The target was prophage MuMc02 baseplate assembly protein V from Megasphaera, or one domain of it: MATDIYKVLARCIRVGRVSSVDTANASARVTFPDHDDIVSAPLKVLMRGCKSAKDFWMPAVDDQVLCLFIADSGGKGSGAGYVLGTIYSTVDTPPGGGSRVLNVPDDLVINCGSLKVNAGGGDVTVNGISLVSHVHGGVSSGGSNTGKPQ

The starting binder was a nanobody, numbered here sequentially along its chain: QVQLVESGGGLVQAGGSLRLSCAVSGRTSRVYAVGWFRQAPGKEREFVAGIERTDDDTYVADSAKGRFTISRDNAKNSVYLQMDSLKPEDTALYYCAAEVYITPGGFEAESDYNYWGQGTQVTVSS

Structure prediction before any mutation:
């Protein structure tokens, strides 16, 4: 009676785990609990920017991911499948607290025309050294500026 | 590394029945779904019915709905197409095929099937 609608929903929106990643093609293969011996076709990973304004990020193997499957309703094509993002769980727990956290184990590369940080009375620190309040030793007071930071 | 062999084709009178079998061998644990396709002379190959290996999800094309039933026997690694109320327009070469990845195309997308049998002829006389 309503079997077709439940089949459609179950096939379109799924949570699974990343089995493998292909960084060059920005795709991942995913396993799902209802078919634990079988991997997906390559699913394209959703990005927030792909053309000149690129925003590149890939899930890791064993990440829990939300997937969207879109069938080709008008043709003989196989449709398209996407990874929409990763989901924290009881195993992969969030960092906690109230801060917005970007934790990048490898390099973070930021290419931009300028980088402005409005810290609202706060600071930028690198390994405990303050951008706003660091000092230079070995100098006396005078009318001149020091050299540039190094 | 999946092989499929069809059997059960033949000549039958209109209104009659046939049961096609698809024996699946090789790395059968990798099979997500098995589908039946057919190709009549002068026509493009079309989807008939499909079934998941581990679940009872089935799909039967509109042209065969109510007349054809797809089923499986996992102990024999076999999939069956029961064809009832056969019509002359069902005359075709019938193929089974295996899909080994979970894809968005459902059961009907021919390009999602990775391994194909050689086919078995079904002829329905008027």
């Amino acid at each position: 009676m309503a079997t077709d609608i439940y089949k459609v929903l179950a096939r379109c929106i799924r949570v699974g785990r990343v089995s493998s990643v292909d960084t060059a093609n920005a795709s991942a293969r995913v396993t799902f609990p209802d078919h634990d011996d079988i991997v997906s076709a390559p699913l394209k990973v959703l990005m927030r920017g792909c053309k000149s304004a690129k925003d590149f990020w890939m899930p890791a193997v064993d990440d829990q991911v939300l997937c969207l499957f879109i069938a080709d309703s008008g043709g003989k094509g196989s449709g398209a499948g996407y990874v929409l993002g990763t989901i924290y769980s009881t195993v992969d727990t969030p960092p906690g607290g109230g801060s917005r956290v970007l934790n990048v184990p490898d390099d973070l590369v930021i290419n931009c025309g300028s980088l402005k940080v409005n810290a609202g009375g706060g600071d930028v620190t690198v390994n405990g050294i303050s951008l706003v309040s660091h000092v230079h030793g070995g100098v006396s007071s005078g009318g001149s500026n020091t050299g540039k930071p190094q | 590394q999946v092989q499929l062999v069809e059997s059960g084709g033949g000549l039958v009178q209109a209104g009659g029945s046939l049961r096609l079998s698809c024996a699946v061998s090789g790395r059968t644990s990798r099979v997500y779904a098995v589908g039946w396709f057919r190709q009549a002379p002068g026509k493009e190959r079309e989807f008939v019915a499909g079934i998941e290996r581990t679940d009872d999800d089935t799909y039967v094309a509109d042209s065969a709905k109510g007349r054809f039933t797809i089923s499986r026997d996992n102990a024999k690694n076999s999939v069956y197409l029961q064809m009832d109320s056969l019509k002359p327009e069902d005359t075709a070469l019938y193929y089974c095929a295996a899909e080994v990845y979970i894809t968005p195309g459902g059961f009907e997308a021919e390009s999602d099937y990775n391994y194909w049998g050689q086919g078995t002829q079904v002829t329905v006389s008027s």

The site included a target helix carrying Lys7 and Arg11, a loop from Phe32 to Ala41, and Phe69 with the glycine-rich loop that follows it. The nanobody made most of its contacts through CDR3. All structures and outcomes below are computed predictions, plausible but never checked by experiment. Each variant was built on the best design so far, called the reference, and compared with it.

Y101D replaced CDR3's Tyr101, which lay against the target's Arg29, Val39, Ser40 and Ala41. Binding-wise, the variant was predicted to be severely impaired. No reliable binding arrangement emerged, perhaps because a short, charged aspartate could not cover the surface that the ring had.

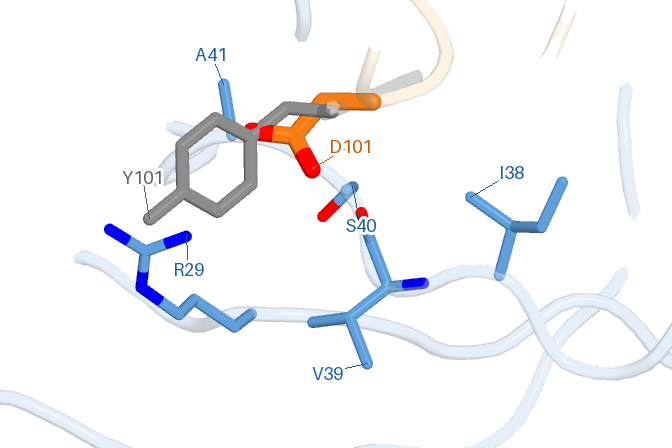
Y101D near target Arg29 and Ile38 to Ala41, with the old side chain gray, the new one orange and target residues blue. The close-ups each come from a single predicted structure, whose polar contacts are dashed; only those that persist from model to model count as bonds in the text.

Y101R swapped the same ring for a long, positive side chain. The computed verdict was strongly destabilizing for binding. The nanobody again lacked a dependable placement. With both charges faring badly, the likely need here was a broad, uncharged surface.

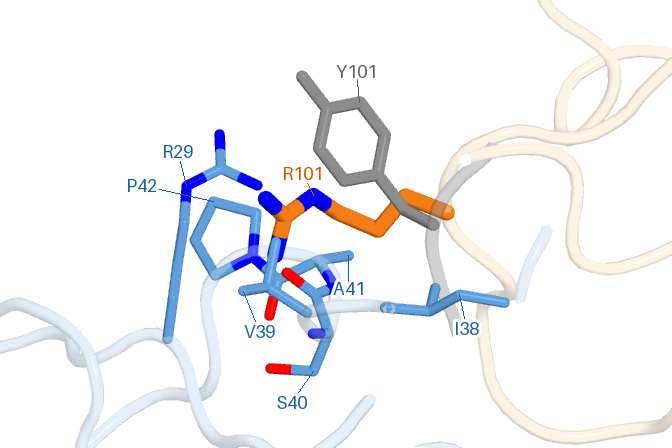
Y101R laid onto the reference pose, near target Arg29 and Ile38 to Pro42.

D55T, P104A and S111K came together. The binder's Pro104 had rested on target Phe69, Gly79 and Ala80, while its Ser111 grazed the glycine-rich loop and its Asp55 had no steady partner. The call was that predicted binding fell sharply. With no trustworthy complex to inspect, none of the mutations could be singled out.

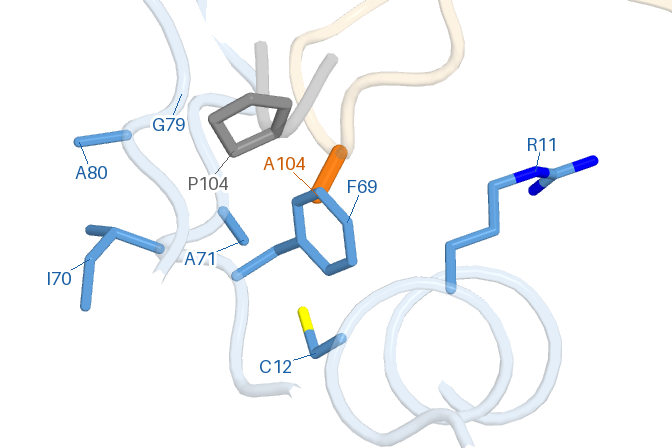
P104A near target Phe69, Gly79 and Ala80.

P104V changed only that proline beside target Phe69. For this binder, the mutation was expected to hinder binding greatly. The fit became uncertain, possibly because valine branches close to the backbone and lacks the ring with which proline constrains a loop.

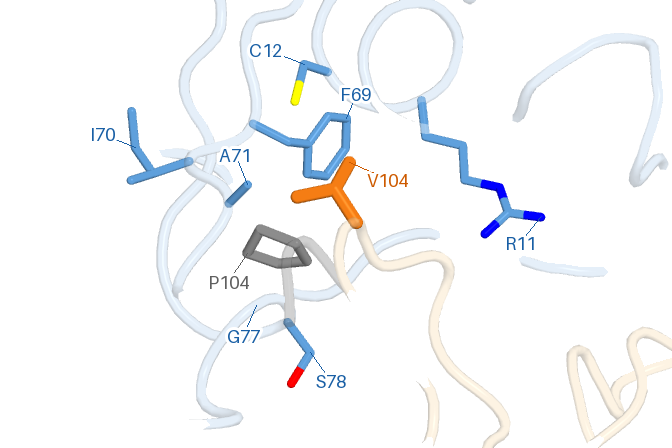
P104V near target Cys12 and Phe69 to Ala71.

R30S, Y32K and E52G altered CDR1 and CDR2. Tyr32 had hydrogen-bonded to target Arg11 and leaned on His35 and Ile38, a patch that the binder's Arg30 and Glu52 only brushed. The variant was predicted to bind far less avidly than the reference. It found no convincing position, and trading an aromatic ring for a positive charge near target Arg11 may have contributed.

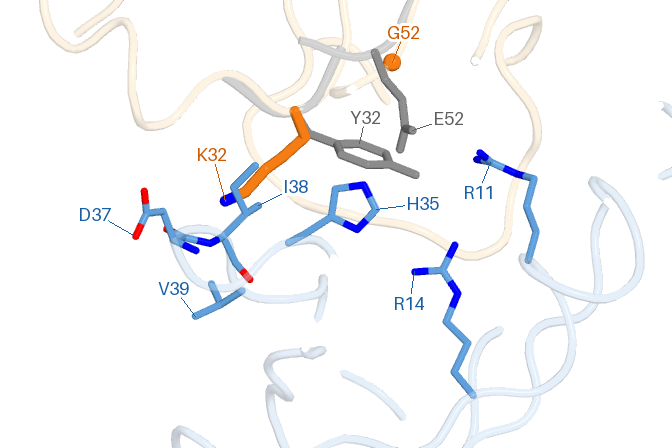
Y32K and E52G laid onto the reference pose, near target Arg11, His35 and Ile38.

S111L and D112N changed two CDR3 neighbors. Ser111 had skimmed target Lys76 to Ser78, and Asp112 had hydrogen-bonded to that Ser78. Modelled binding was impaired. The new geometry was unclear, so neither the added bulk nor the lost charge could be blamed alone.

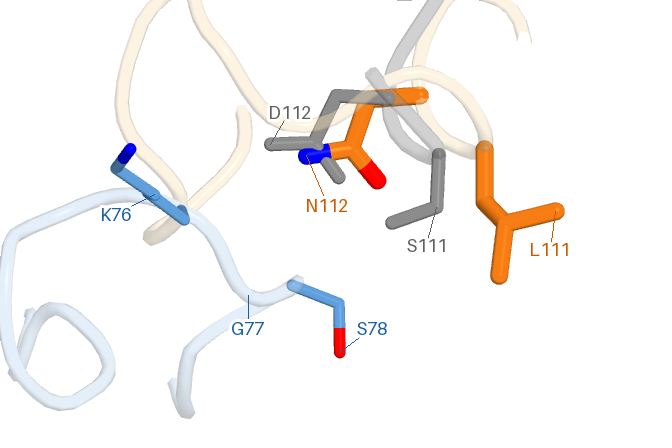
S111L and D112N near target Lys76, Gly77 and Ser78.

S29R, D57F and G105F touched all three CDRs. Ser29 had grazed target Asp37 and Ile38, Asp57 had met target Lys7, and Gly105 had shared a backbone hydrogen bond with target Ser78. The computed verdict was stabilizing for binding, and this variant became the reference.

The nanobody shifted. Its Phe57 lay along target Lys7, Val8 and Arg11, and its Phe105 settled among target Val8, Arg11, Cys12, Phe69, Ile70 and Ala71. The binder's Arg29 still made only glancing contact, while its Asp55 gained a salt bridge to target Arg11. Burying nonpolar surface under two new rings was a plausible source of the gain, though no mutation was tested alone.

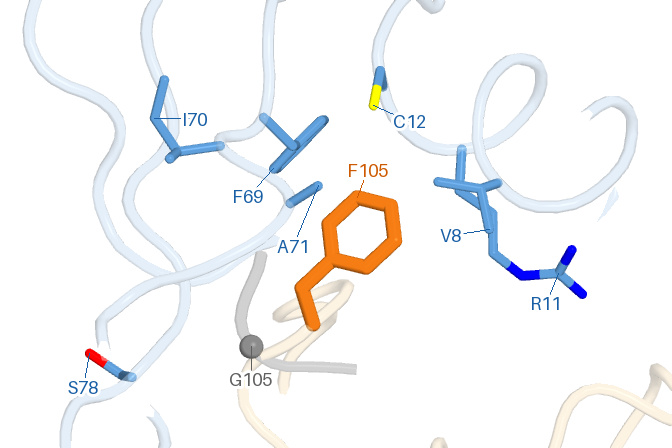
G105F near target Val8, Arg11, Cys12 and Phe69 to Ala71.

Y59G removed a CDR2 tyrosine that had no consistent contact with the target. The call was that predicted binding went down. Glycine made no steady contact either, and small changes elsewhere did not clearly explain the loss. The tyrosine may have helped hold CDR2 in shape.

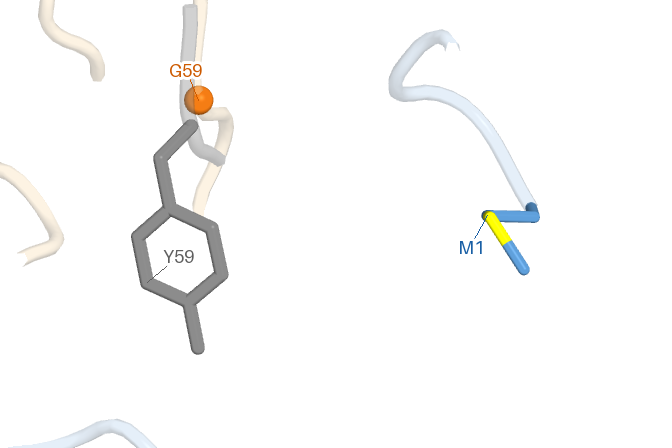
Y59G with target Met1.

F105G and A109S removed the ring between the target's helix and Phe69 and changed an alanine at the fringe of target Gly77 and Ser78. For this binder, the pair was expected to hinder binding. Both new residues merely skirted the glycine-rich loop, and binder Phe57 lost touch with target Val8. This suggested that Phe105 mattered, although A109S could have played a part.

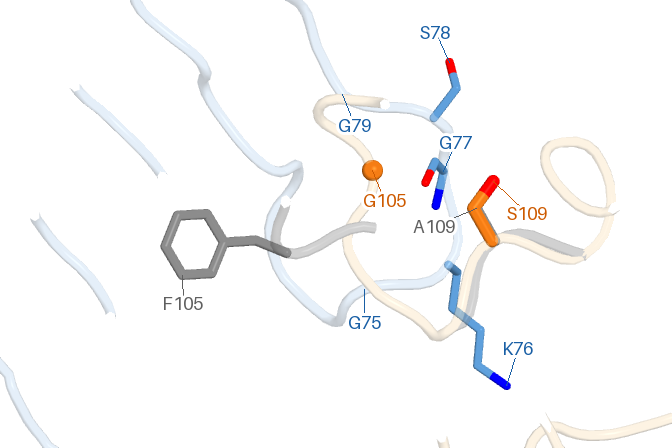
F105G and A109S near target Gly75 to Gly79, with the reference binder laid onto the variant's pose.

Y32F, T58D and P104I came next. In the reference, Tyr32 touched target His35, Pro104 touched target Phe69, and Thr58 had no regular partner. The variant was predicted to bind much less avidly. It could not be placed reliably. Isoleucine branches as valine does, making P104I a suspect, but the other mutations clouded that reading.

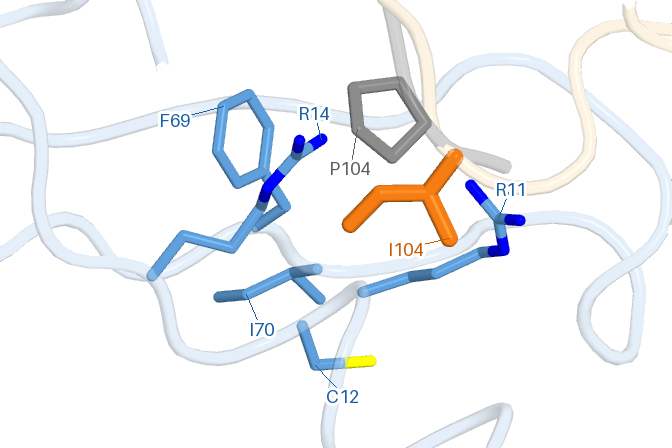
P104I near target Arg11, Arg14 and Phe69.

P104F put an aromatic ring in place of the same proline against target Phe69. Binding-wise, the variant was predicted to be improved, and it became the reference. Phe104 kept that contact and also reached the target's Arg11, Arg14, Phe32 and His35. A flat ring probably suited these aromatic and arginine side chains in a way that the aliphatic replacements had not, although those were tried in different sequence contexts.

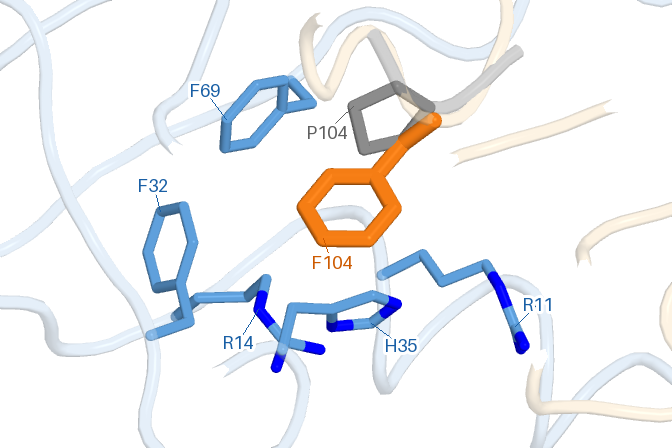
P104F near target Arg11, Arg14, Phe32, His35 and Phe69.

E52Y and F104M replaced Glu52, which formed a salt bridge with target Arg11, and the ring just added beside target Phe69. The computed verdict was strongly destabilizing for binding. No credible complex remained. Losing the charge pair, the aromatic packing or both could have been responsible.

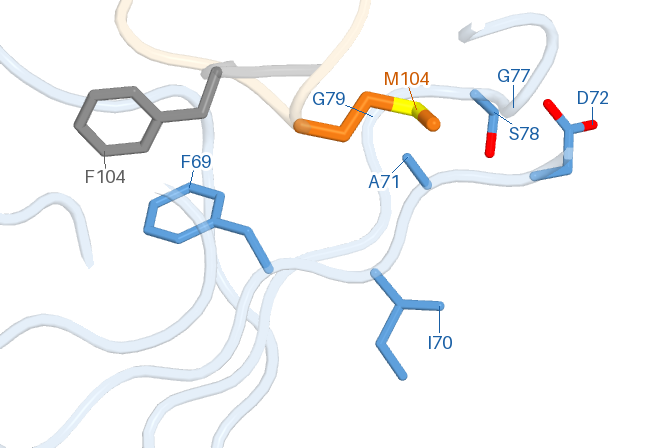
F104M near target Phe69 to Asp72 and Gly77 to Gly79.

F57D and E108Q changed the ring on target Lys7, Val8 and Arg11, along with a glutamate lightly touching target Gly74 to Lys76. The call was that predicted binding dropped steeply. Asp57 formed salt bridges with target Lys7 and Arg11, but Gln108 had no lasting contact, and binder Phe104 lost the target's Arg14, Phe32 and His35. Matching the helix's charge apparently could not make up for the lost packing.

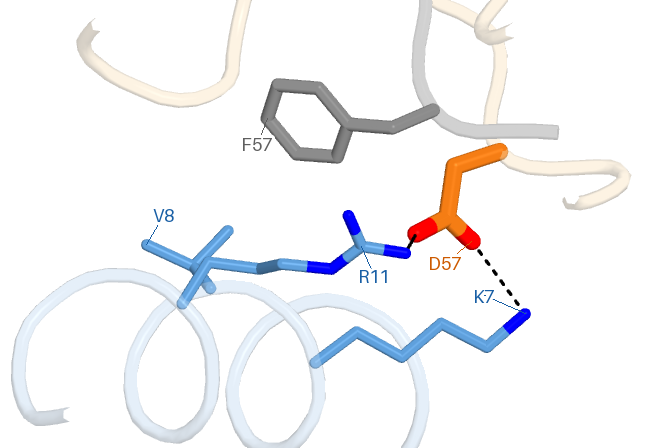
F57D near target Lys7, Val8 and Arg11.

I102Y enlarged a CDR3 residue that nestled against target His35, Ile38, Val39 and Ser40, with backbone hydrogen bonds to Val39 and Ala41. For this binder, the mutation was expected to hinder binding severely. The nanobody had no well-defined placement. Tyrosine was probably too bulky or polar to fit while preserving the backbone pairing.

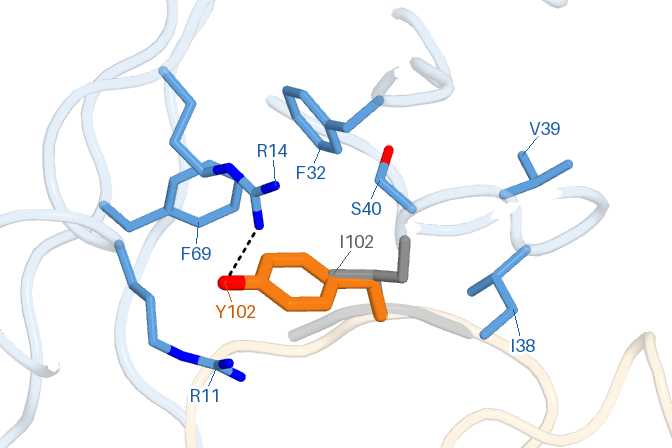
I102Y near target Phe32, Ile38 to Ser40 and Phe69.

Y32F and V34I removed the hydroxyl from the CDR1 ring on target His35 and Ile38 and enlarged a valine with no steady target contact. The variant was predicted to bind more avidly than the reference, and both mutations were kept. The binder's Phe32 held the same partners and its Ile34 still had none, while its Tyr59 gained contact with target Lys76 and its Ile102 with target Phe32. The benefit may therefore have been indirect, and could not be assigned to either mutation. It also suggested that Y32F was not the main problem when combined with T58D and P104I.

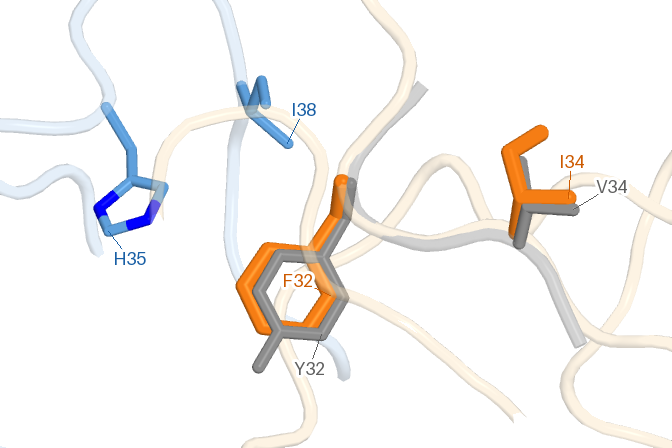
Y32F and V34I with target His35 and Ile38.

That variant was the best overall, predicted to bind far better than the start, with moderate confidence in its modelled interface. It carried S29R, Y32F, V34I, D57F, P104F and G105F: QVQLVESGGGLVQAGGSLRLSCAVSGRTRRVFAIGWFRQAPGKEREFVAGIERTDDFTYVADSAKGRFTISRDNAKNSVYLQMDSLKPEDTALYYCAAEVYITFFGFEAESDYNYWGQGTQVTVSS

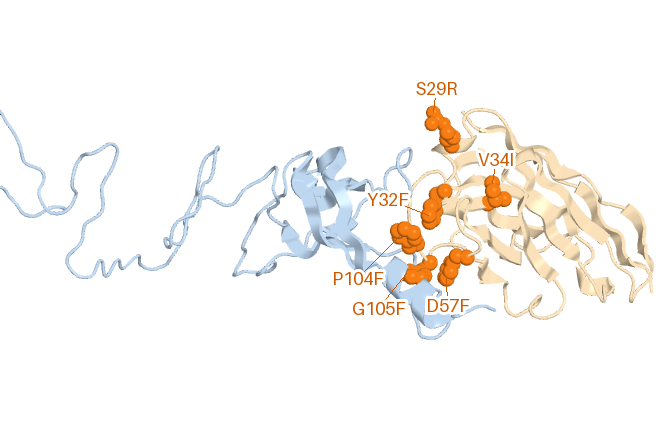
The final complex, with the target pale blue, the binder pale orange and side chains that differ from the start as orange spheres.

The predictions favored a binder with a largely aromatic CDR3 core. Tyr101 covered the target's Arg29 and Val39 to Ala41, while the compact, nonpolar Ile102 paired its backbone with that loop. Phe104 and Phe105 filled the region between the target's helix, His35 and Phe69. Around this core, the favored design placed Phe57 on the helix and its own Phe32 on target His35 and Ile38. Salt bridges completed the interface, from binder Glu52 and Asp55 to target Arg11, and from binder Arg29 to target Asp37.

Single mutations argued against a charge at binder position 101, tyrosine at 102, valine at 104 and glycine at 59. Combined mutations argued more tentatively against other nonaromatic replacements at 104, a charge at 32 or 57, and removing the ring at 105. Overall, the predictions favored well-fitted rings, with salt bridges added around them rather than in their place.